Reading an antibody interface with a bacterial dehydratase

The target is a putative pterin-4-alpha-carbinolamine dehydratase from bacteria. The site is mostly helical, with nonpolar side chains lying among charged ones.

Target sequence: MEKLRKEEAQDLIKRLKNWKLQDEQISAQWQFTDFTEAMVFINKVAILAERHGHHPEIFNVYNRVRLTLTTHDAGGLTQKDFDLAMAIDELLS

Starting antibody Fv: VH: QVQLQQWGAGLLKPSETLSLTCAVYGGSFSGYHWSWIRQPPGKGLEWIGEILASGIIVYNPSLKSRVTMSVDTSKNQFSLKVSSVTAADTAVYFCARIPKGLLGIDVWGKGTTVTVSS VL: QSVLTQPPSASGTPGQRVSISCSGSSSNIGRNTVWWYQQLPGTAPKLLIFENNKRPSGVPDRFSGSKSGTSASLAISGLRSEDEADYYCAALDIKLLSSVFGTGTKVTVL

Predicted starting complex, target first:
Amino acid sequence: MEKLRKEEAQDLIKRLKNWKLQDEQISAQWQFTDFTEAMVFINKVAILAERHGHHPEIFNVYNRVRLTLTTHDAGGLTQKDFDLAMAIDELLS
Amino acid sequence: QVQLQQWGAGLLKPSETLSLTCAVYGGSFSGYHWSWIRQPPGKGLEWIGEILASGIIVYNPSLKSRVTMSVDTSKNQFSLKVSSVTAADTAVYFCARIPKGLLGIDVWGKGTTVTVSS
Amino acid sequence: QSVLTQPPSASGTPGQRVSISCSGSSSNIGRNTVWWYQQLPGTAPKLLIFENNKRPSGVPDRFSGSKSGTSASLAISGLRSEDEADYYCAALDIKLLSSVFGTGTKVTVL
């Protein structure tokens, strides 16, 4: 998987809703009604991640979830990071 | 060359349970998702369910109450059961492979014709 | 359930170009790659195009795919009698968390 150039990543971030690009990563954060709703979201993300073969860092405290995507083997962002982020955005729309 | 070989009873009466098995030869069982699809006579393809490489199973909501899928990793096999069959369950049933990291089927089984008659 | 919509039939004479549309939504074609399958009469489907426009080994280059927005297209150039088959598009649907298939297109060679 080939690492994206900065210009490519900046163009792709525009297709996302709530994601920030910083330090060779993209991240987004959500707040849900309660812990159960956060866990439902996390489980749906897990299913998408398995299908895509690409997995985010998942941080959760109570009703808050933060997801971070990067491609470790590429040392930065790849198209896989953005593909999964777009799928996660659609999951909540 | 990976091959999916499938078998099971092809003629059922209403209310019986359909049971099909798919075995994987010539390739790895791990690293893949496994799926069942059916095709009624003269009609299109209908997804039944999918067993993810992780072991999570996802079913078509319209069939969920009657369908059970399972995997036996020691035999490189996965199975489908459909309870309480009716004539509407008459179809060719296919097993299929989805590579982990790809979003579609790369290998199909040859199909098993299932007929539900009275 | 979300289903990808295809024309029920398409036809052409040998050597002509035939195109098959596949219409979906933002939860499937809009966010995920499109896969195409060929089903010859009496046989199982076979992978024809993957990831919108890629051909697996053994598939002739007269088969091509494209995707725009929430729609996709399969084109068969240089139509041959052996291309007479049913063709299905498919994509992962994010809300169903599984694949959905197109309604299927029967291609007839006249």

Every structure and binding outcome here comes from computer prediction, not from measurement. Numbering runs sequentially along each chain. Antibody residues are marked heavy or light, and all others belong to the target, whose site lies within Lys44 to Gly53 and Met86 to Ser93. Each round alters the working design, meaning the best so far, and is compared with it.

1. Q: Will the target be bound less tightly after changing heavy leucine 52 to tryptophan and heavy leucine 103 to tyrosine? A: Yes, less tightly, by prediction. Heavy Leu52 in CDR-H2 rests against Ile47 and Arg51, and heavy Leu103 in CDR-H3 against Arg51 and His52. Larger rings may crowd this area, but the variant cannot be placed reliably and neither change is isolated.

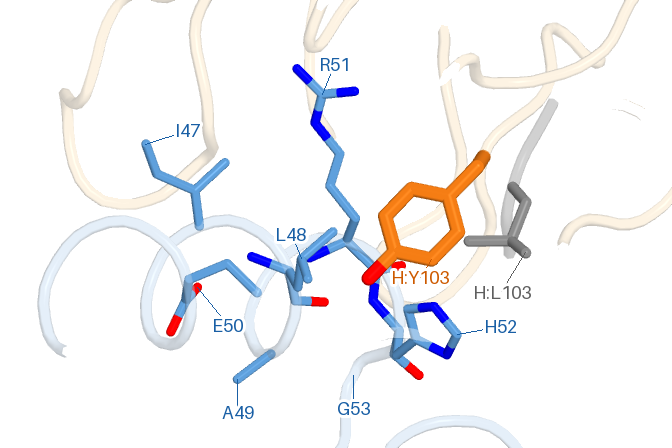
Heavy leucine 103 to tyrosine is overlaid on the earlier pose near Arg51 and His52, with the old side chain gray, the new orange and target residues blue. Throughout, dashed lines are the polar contacts of just the one model drawn; a bond that most other predictions lack is treated as absent in the text.

2. Q: With light arginine 31 to serine and light leucine 92 to tyrosine, is the variant a stronger or weaker binder than the working design? A: A weaker one, as modelled. Light Arg31 in CDR-L1 lies against Met86 and forms a salt bridge with Glu90, while light Leu92 in CDR-L3 touches Arg51. The new arrangement is uncertain, but serine cannot supply that charge pairing.

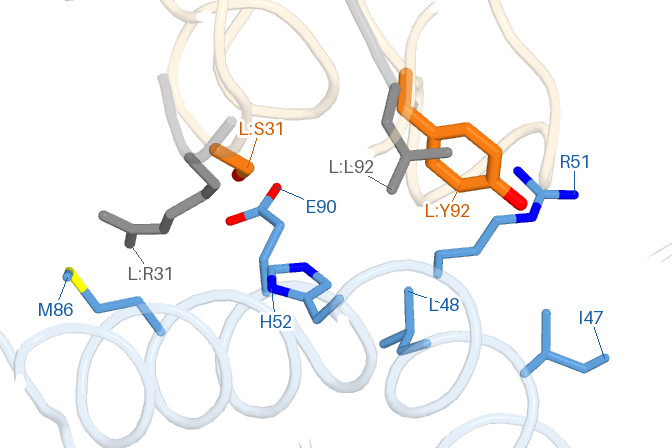
Light arginine 31 to serine and light leucine 92 to tyrosine are overlaid on the earlier pose near Arg51, Met86 and Glu90.

3. Q: True or false: a variant with heavy valine 58 to threonine and light leucine 97 to aspartate would outperform the working design. A: False, it is predicted to underperform. Heavy Val58 in CDR-H2 has no consistent contact, whereas light Leu97 in CDR-L3 covers Lys44, Ile47 and Leu48. No dependable structure emerges, though a charge on this largely nonpolar patch is a plausible cause.

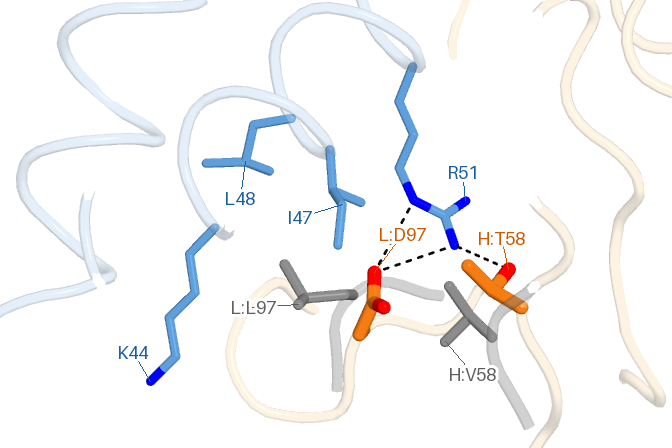
Light leucine 97 to aspartate and heavy valine 58 to threonine appear with Lys44, Ile47 and Leu48.

4. Q: In what direction, if any, would heavy histidine 33 to leucine and light isoleucine 94 to valine move binding? A: No direction; predicted binding stays about level. Heavy position 33 in CDR-H1 trades a hydrogen bond to the Glu50 backbone for contact with Arg51, and heavy Leu52 shifts from Arg51 to Glu50. Light Val94 in CDR-L3 keeps Leu48, Ala87 and Glu90 but misses Leu91. These exchanges may balance, and neither change is kept.

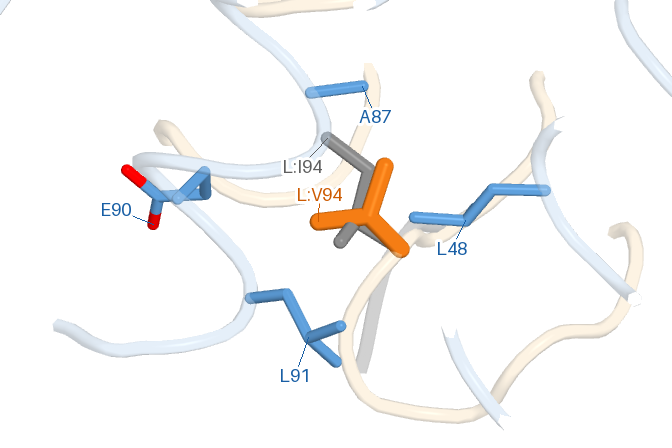
Light isoleucine 94 to valine appears with Leu48, Ala87, Glu90 and Leu91.

5. Q: Is a variant with heavy glycine 101 to leucine and light serine 27 to arginine expected to keep, gain or lose binding? A: Likely to lose it. Heavy Gly101 in CDR-H3 skims Glu50 through Gly53, and light Ser27 in CDR-L1 touches Glu90, bonding to it through its own backbone. Either spot may lack room, but the variant's contacts are unresolved.

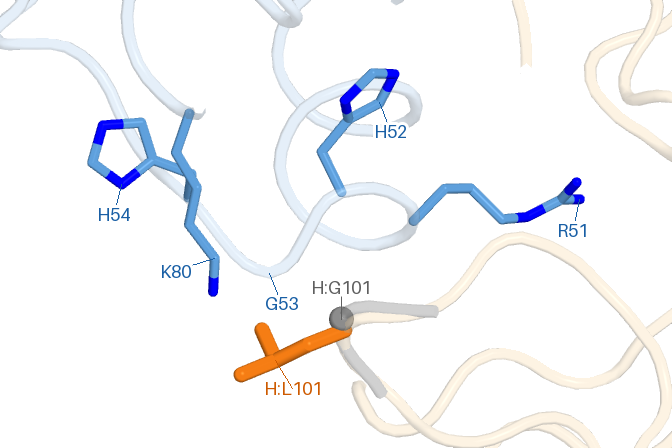
Heavy glycine 101 to leucine is overlaid on the earlier pose near Arg51, His52 and Gly53.

6. Q: Will the target be bound less tightly after light isoleucine 94 to aspartate? A: Yes, the prediction is less tightly. The isoleucine nestles among Leu48, Ala87, Glu90 and Leu91. Although the variant has no trustworthy placement, aspartate would presumably be costly to bury here and be repelled by Glu90, problems that valine avoids.

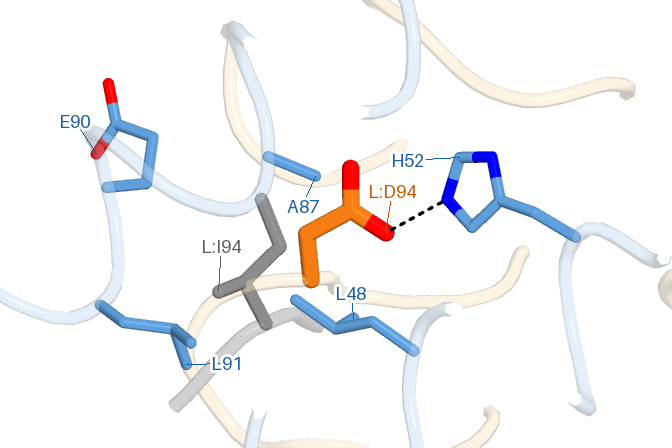
Light isoleucine 94 to aspartate appears with Leu48, Ala87, Glu90 and Leu91.

7. Q: Does light leucine 92 to tyrosine alone make a stronger binder or a weaker one? A: A weaker one, as computed. The leucine lies against Arg51, where a ring may not fit, though the new geometry is unclear. This change could therefore account for round 2, leaving the value of light Arg31 open.

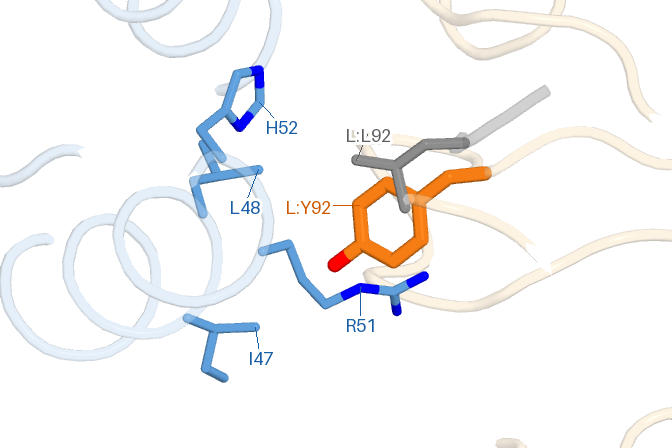
Light leucine 92 to tyrosine appears with Leu48, Arg51 and His52.

8. Q: True or false: a variant with heavy histidine 33 to aspartate and light lysine 95 to arginine would outperform the working design. A: False, it is expected to underperform. Heavy His33 hydrogen-bonds to the backbone of Glu50, and light Lys95 in CDR-L3 to that of Ser93. Aspartate may repel Glu50, but paired changes and an uncertain structure leave the cause unsettled.

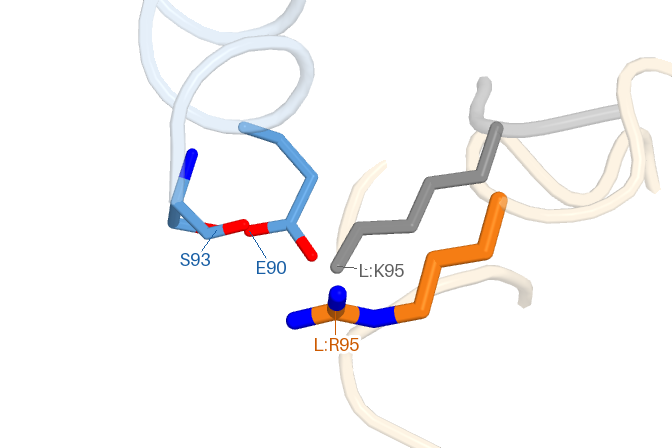
Light lysine 95 to arginine is overlaid on the earlier pose near Glu90 and Ser93.

9. Q: Which way, if any, would heavy glycine 101 to phenylalanine and light lysine 95 to valine move binding? A: Downward, by prediction. Valine cannot reproduce the lysine side chain's hydrogen bonding, and phenylalanine adds bulk where glycine skims the target. Either could matter, and no reliable structure distinguishes them.

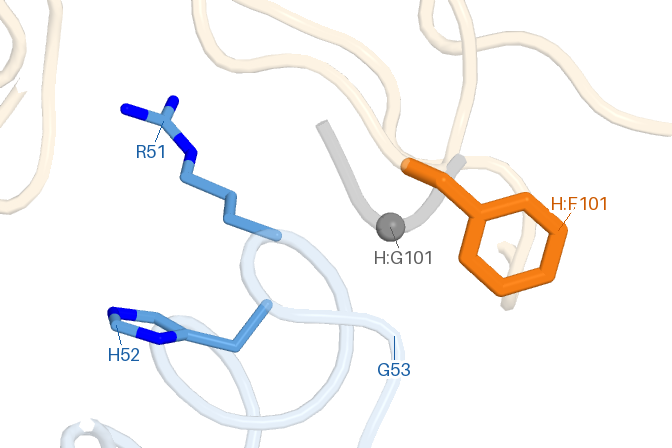
Heavy glycine 101 to phenylalanine appears with Arg51, His52 and Gly53.

10. Q: Should we expect heavy glycine 101 to glutamine to keep, gain or lose binding? A: Expect it to lose binding. Again the complex is poorly defined. Aliphatic, aromatic and polar replacements have all accompanied losses, this one alone, suggesting that the loop needs glycine's smallness or backbone freedom beside Arg51, His52 and Gly53. The starting antibody remains the working design.

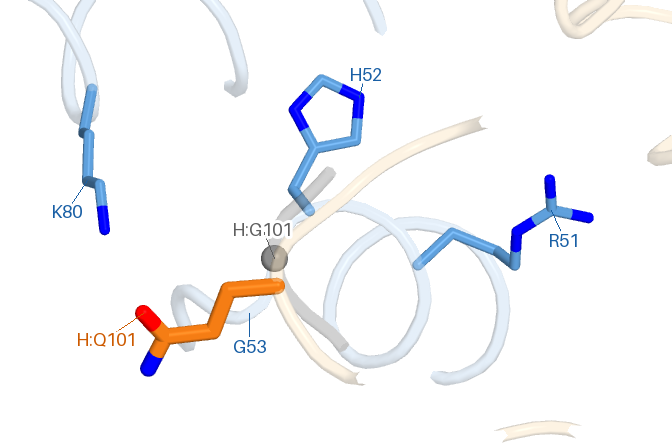
Heavy glycine 101 to glutamine appears with Arg51, His52, Gly53 and Lys80.

11. Q: Will the target be bound less tightly after heavy glutamate 50 to tyrosine? A: No, more tightly, as modelled. This CDR-H2 position gives up a salt bridge with Arg51 but still leans on it, and heavy Leu52 gains contact with target Glu50. A ring may suit arginine's flat charged group while costing less to remove from water than a carboxylate. The change carries forward.

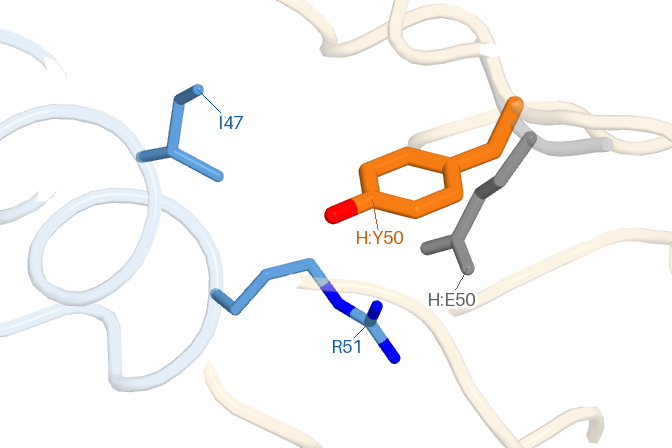
Heavy glutamate 50 to tyrosine appears with Ile47 and Arg51.

12. Q: Do light serine 26 to asparagine and light isoleucine 94 to valine give a stronger binder or a weaker one? A: A stronger one, by prediction. Light Asn26 in CDR-L1 only grazes Glu90, to which the serine hydrogen-bonds, and light Ser27 loses its backbone bond there. Light Val94 again lets go of Leu91. These losses do not explain the gain. Both changes join the working design.

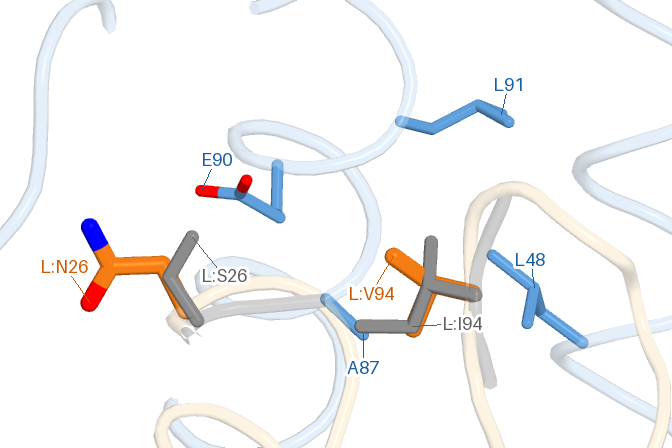
Light isoleucine 94 to valine and light serine 26 to asparagine appear with Leu48, Ala87, Glu90 and Leu91.

13. Q: True or false: the light lysine 95 to arginine variant would outperform the working design. A: False, it is predicted to underperform. Arginine gains a salt bridge with Glu90 and touches Ser93, but the hydrogen bond to the Ser93 backbone disappears. That bond may be worth more than another charge pair, so lysine stays.

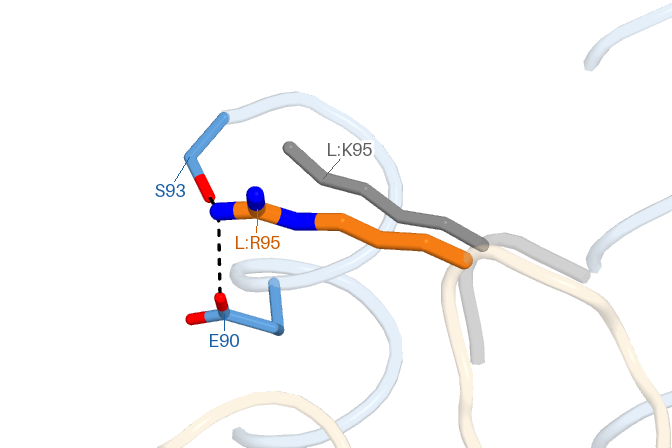
Light lysine 95 to arginine appears with Glu90 and Ser93.

14. Q: In what direction, if any, would heavy tyrosine 50 to glutamate and light asparagine 26 to serine move binding? A: Downward, as computed. The salt bridge with Arg51 and the hydrogen bond to Glu90 both return, so restoring polar contacts need not help. This agrees with round 11, though neither reversal is isolated here, and neither is kept.

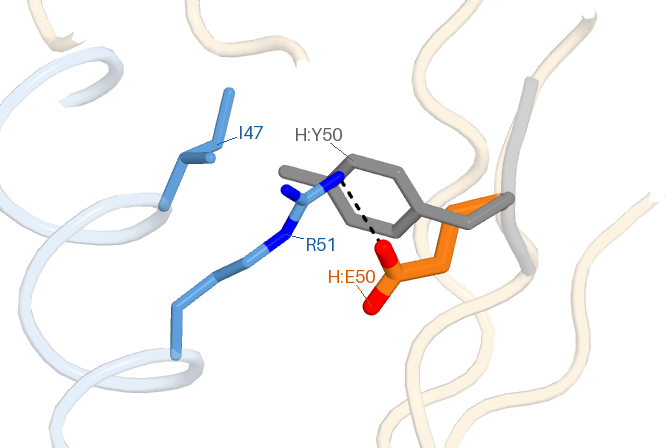
Heavy tyrosine 50 to glutamate appears with Ile47 and Arg51.

15. Q: Is a variant with light asparagine 26 to lysine and light asparagine 32 to serine expected to keep, gain or lose binding? A: It is expected to gain greatly. Light Lys26 settles against Glu90, which the asparagine only brushes. Light position 32, also in CDR-L1, loses a hydrogen bond to His52 and retains no regular contact. Positive charge near Glu90 may help, although no new salt bridge appears and either change could be responsible. Both carry forward.

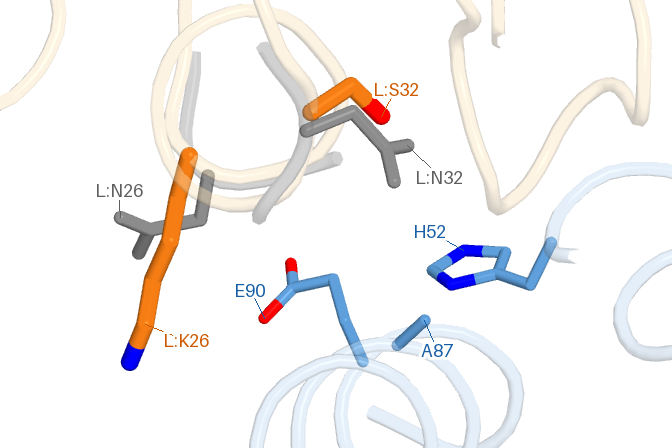
Light asparagine 26 to lysine and light asparagine 32 to serine appear with His52, Ala87 and Glu90.

16. Q: Will the target be bound less tightly after light serine 27 to phenylalanine? A: Yes, far less tightly, by prediction. Phenylalanine touches Glu90 as serine does, but neighbouring light Lys26 loses its contact there. The ring probably displaces the lysine, and a preference for a small residue also fits round 5. Serine stays.

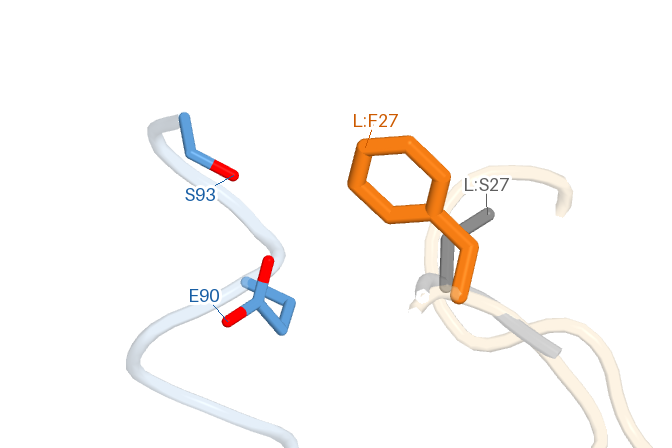
Light serine 27 to phenylalanine appears with Glu90 and Ser93.

17. Q: Do heavy leucine 103 to tyrosine and light lysine 95 to serine make a stronger binder or a weaker one? A: A much weaker one, as modelled. Heavy Tyr103 keeps the leucine's contacts and adds a hydrogen bond to His52, but heavy His33 loses its bond to Glu50 and heavy Ile98 leaves Arg51. Light Ser95 loses the Ser93 bond and scarcely reaches Glu90 and Leu91. Either change could be at fault, and both are dropped.

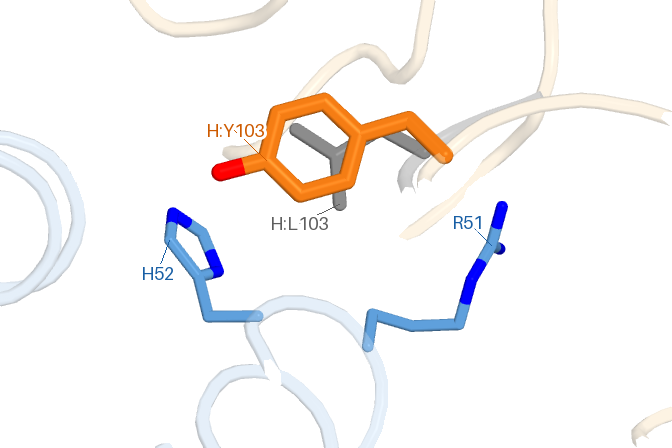
Heavy leucine 103 to tyrosine appears with Arg51 and His52.

18. Q: True or false: the heavy leucine 103 to proline variant would outperform the working design. A: False, it is predicted to fall far behind. Its backbone still hydrogen-bonds to Arg51, and light Ser99 adds a bond there. However, the leucine's packing against Arg51 and His52 vanishes, as does that of heavy Ile98 against Arg51. Hydrogen bonding apparently cannot replace this close fit, so leucine stays.

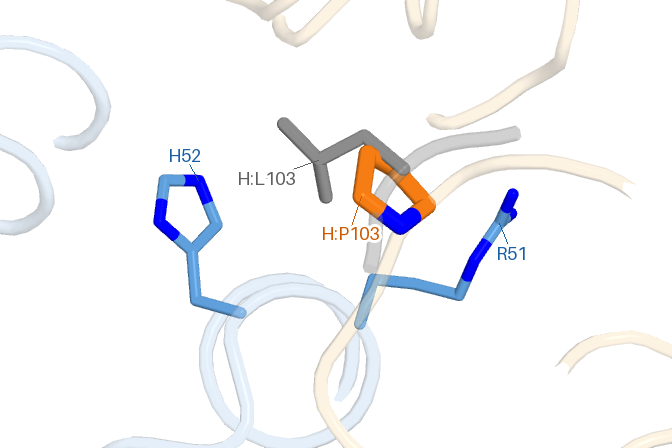
Heavy leucine 103 to proline appears with Arg51 and His52.

The best design comes from round 15 and is predicted to bind far better than the start. It carries heavy Tyr50, light Lys26, light Ser32 and light Val94.

Final design: VH: QVQLQQWGAGLLKPSETLSLTCAVYGGSFSGYHWSWIRQPPGKGLEWIGYILASGIIVYNPSLKSRVTMSVDTSKNQFSLKVSSVTAADTAVYFCARIPKGLLGIDVWGKGTTVTVSS VL: QSVLTQPPSASGTPGQRVSISCSGSKSNIGRSTVWWYQQLPGTAPKLLIFENNKRPSGVPDRFSGSKSGTSASLAISGLRSEDEADYYCAALDVKLLSSVFGTGTKVTVL

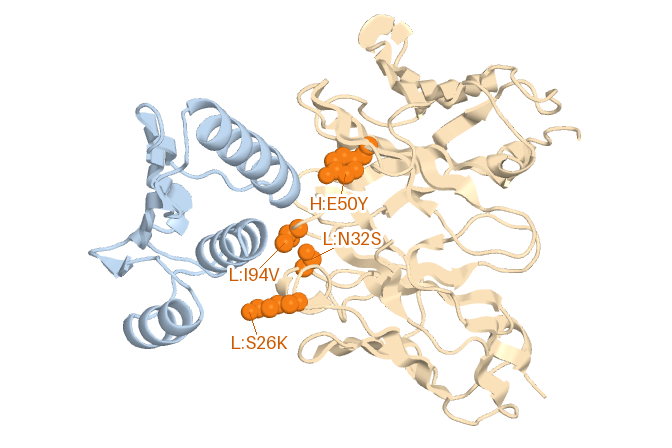
The final complex shows the target in pale blue, the antibody in pale orange and side chains differing from the start as orange spheres.

The predictions favor an antibody that closely surrounds target Arg51 and Glu90. At Arg51, they prefer tyrosine over glutamate at heavy 50, where it both packs and hydrogen-bonds in the final model, alongside leucines at heavy 52, heavy 103 and light 92. Around Glu90, they favor light Lys26 beside a small light Ser27, with light Arg31 supplying a salt bridge. Light Lys95 and heavy His33 bond to the target's backbone, while aliphatic residues at light 94 and 97 cover the patch around Ile47, Leu48 and Ala87.

They disfavor aspartate on that patch, replacing heavy Gly101, large rings at light 27 or 92, arginine at light 95 and proline at heavy 103. An added salt bridge or hydrogen bond does not by itself improve predicted binding, especially when it costs an existing contact.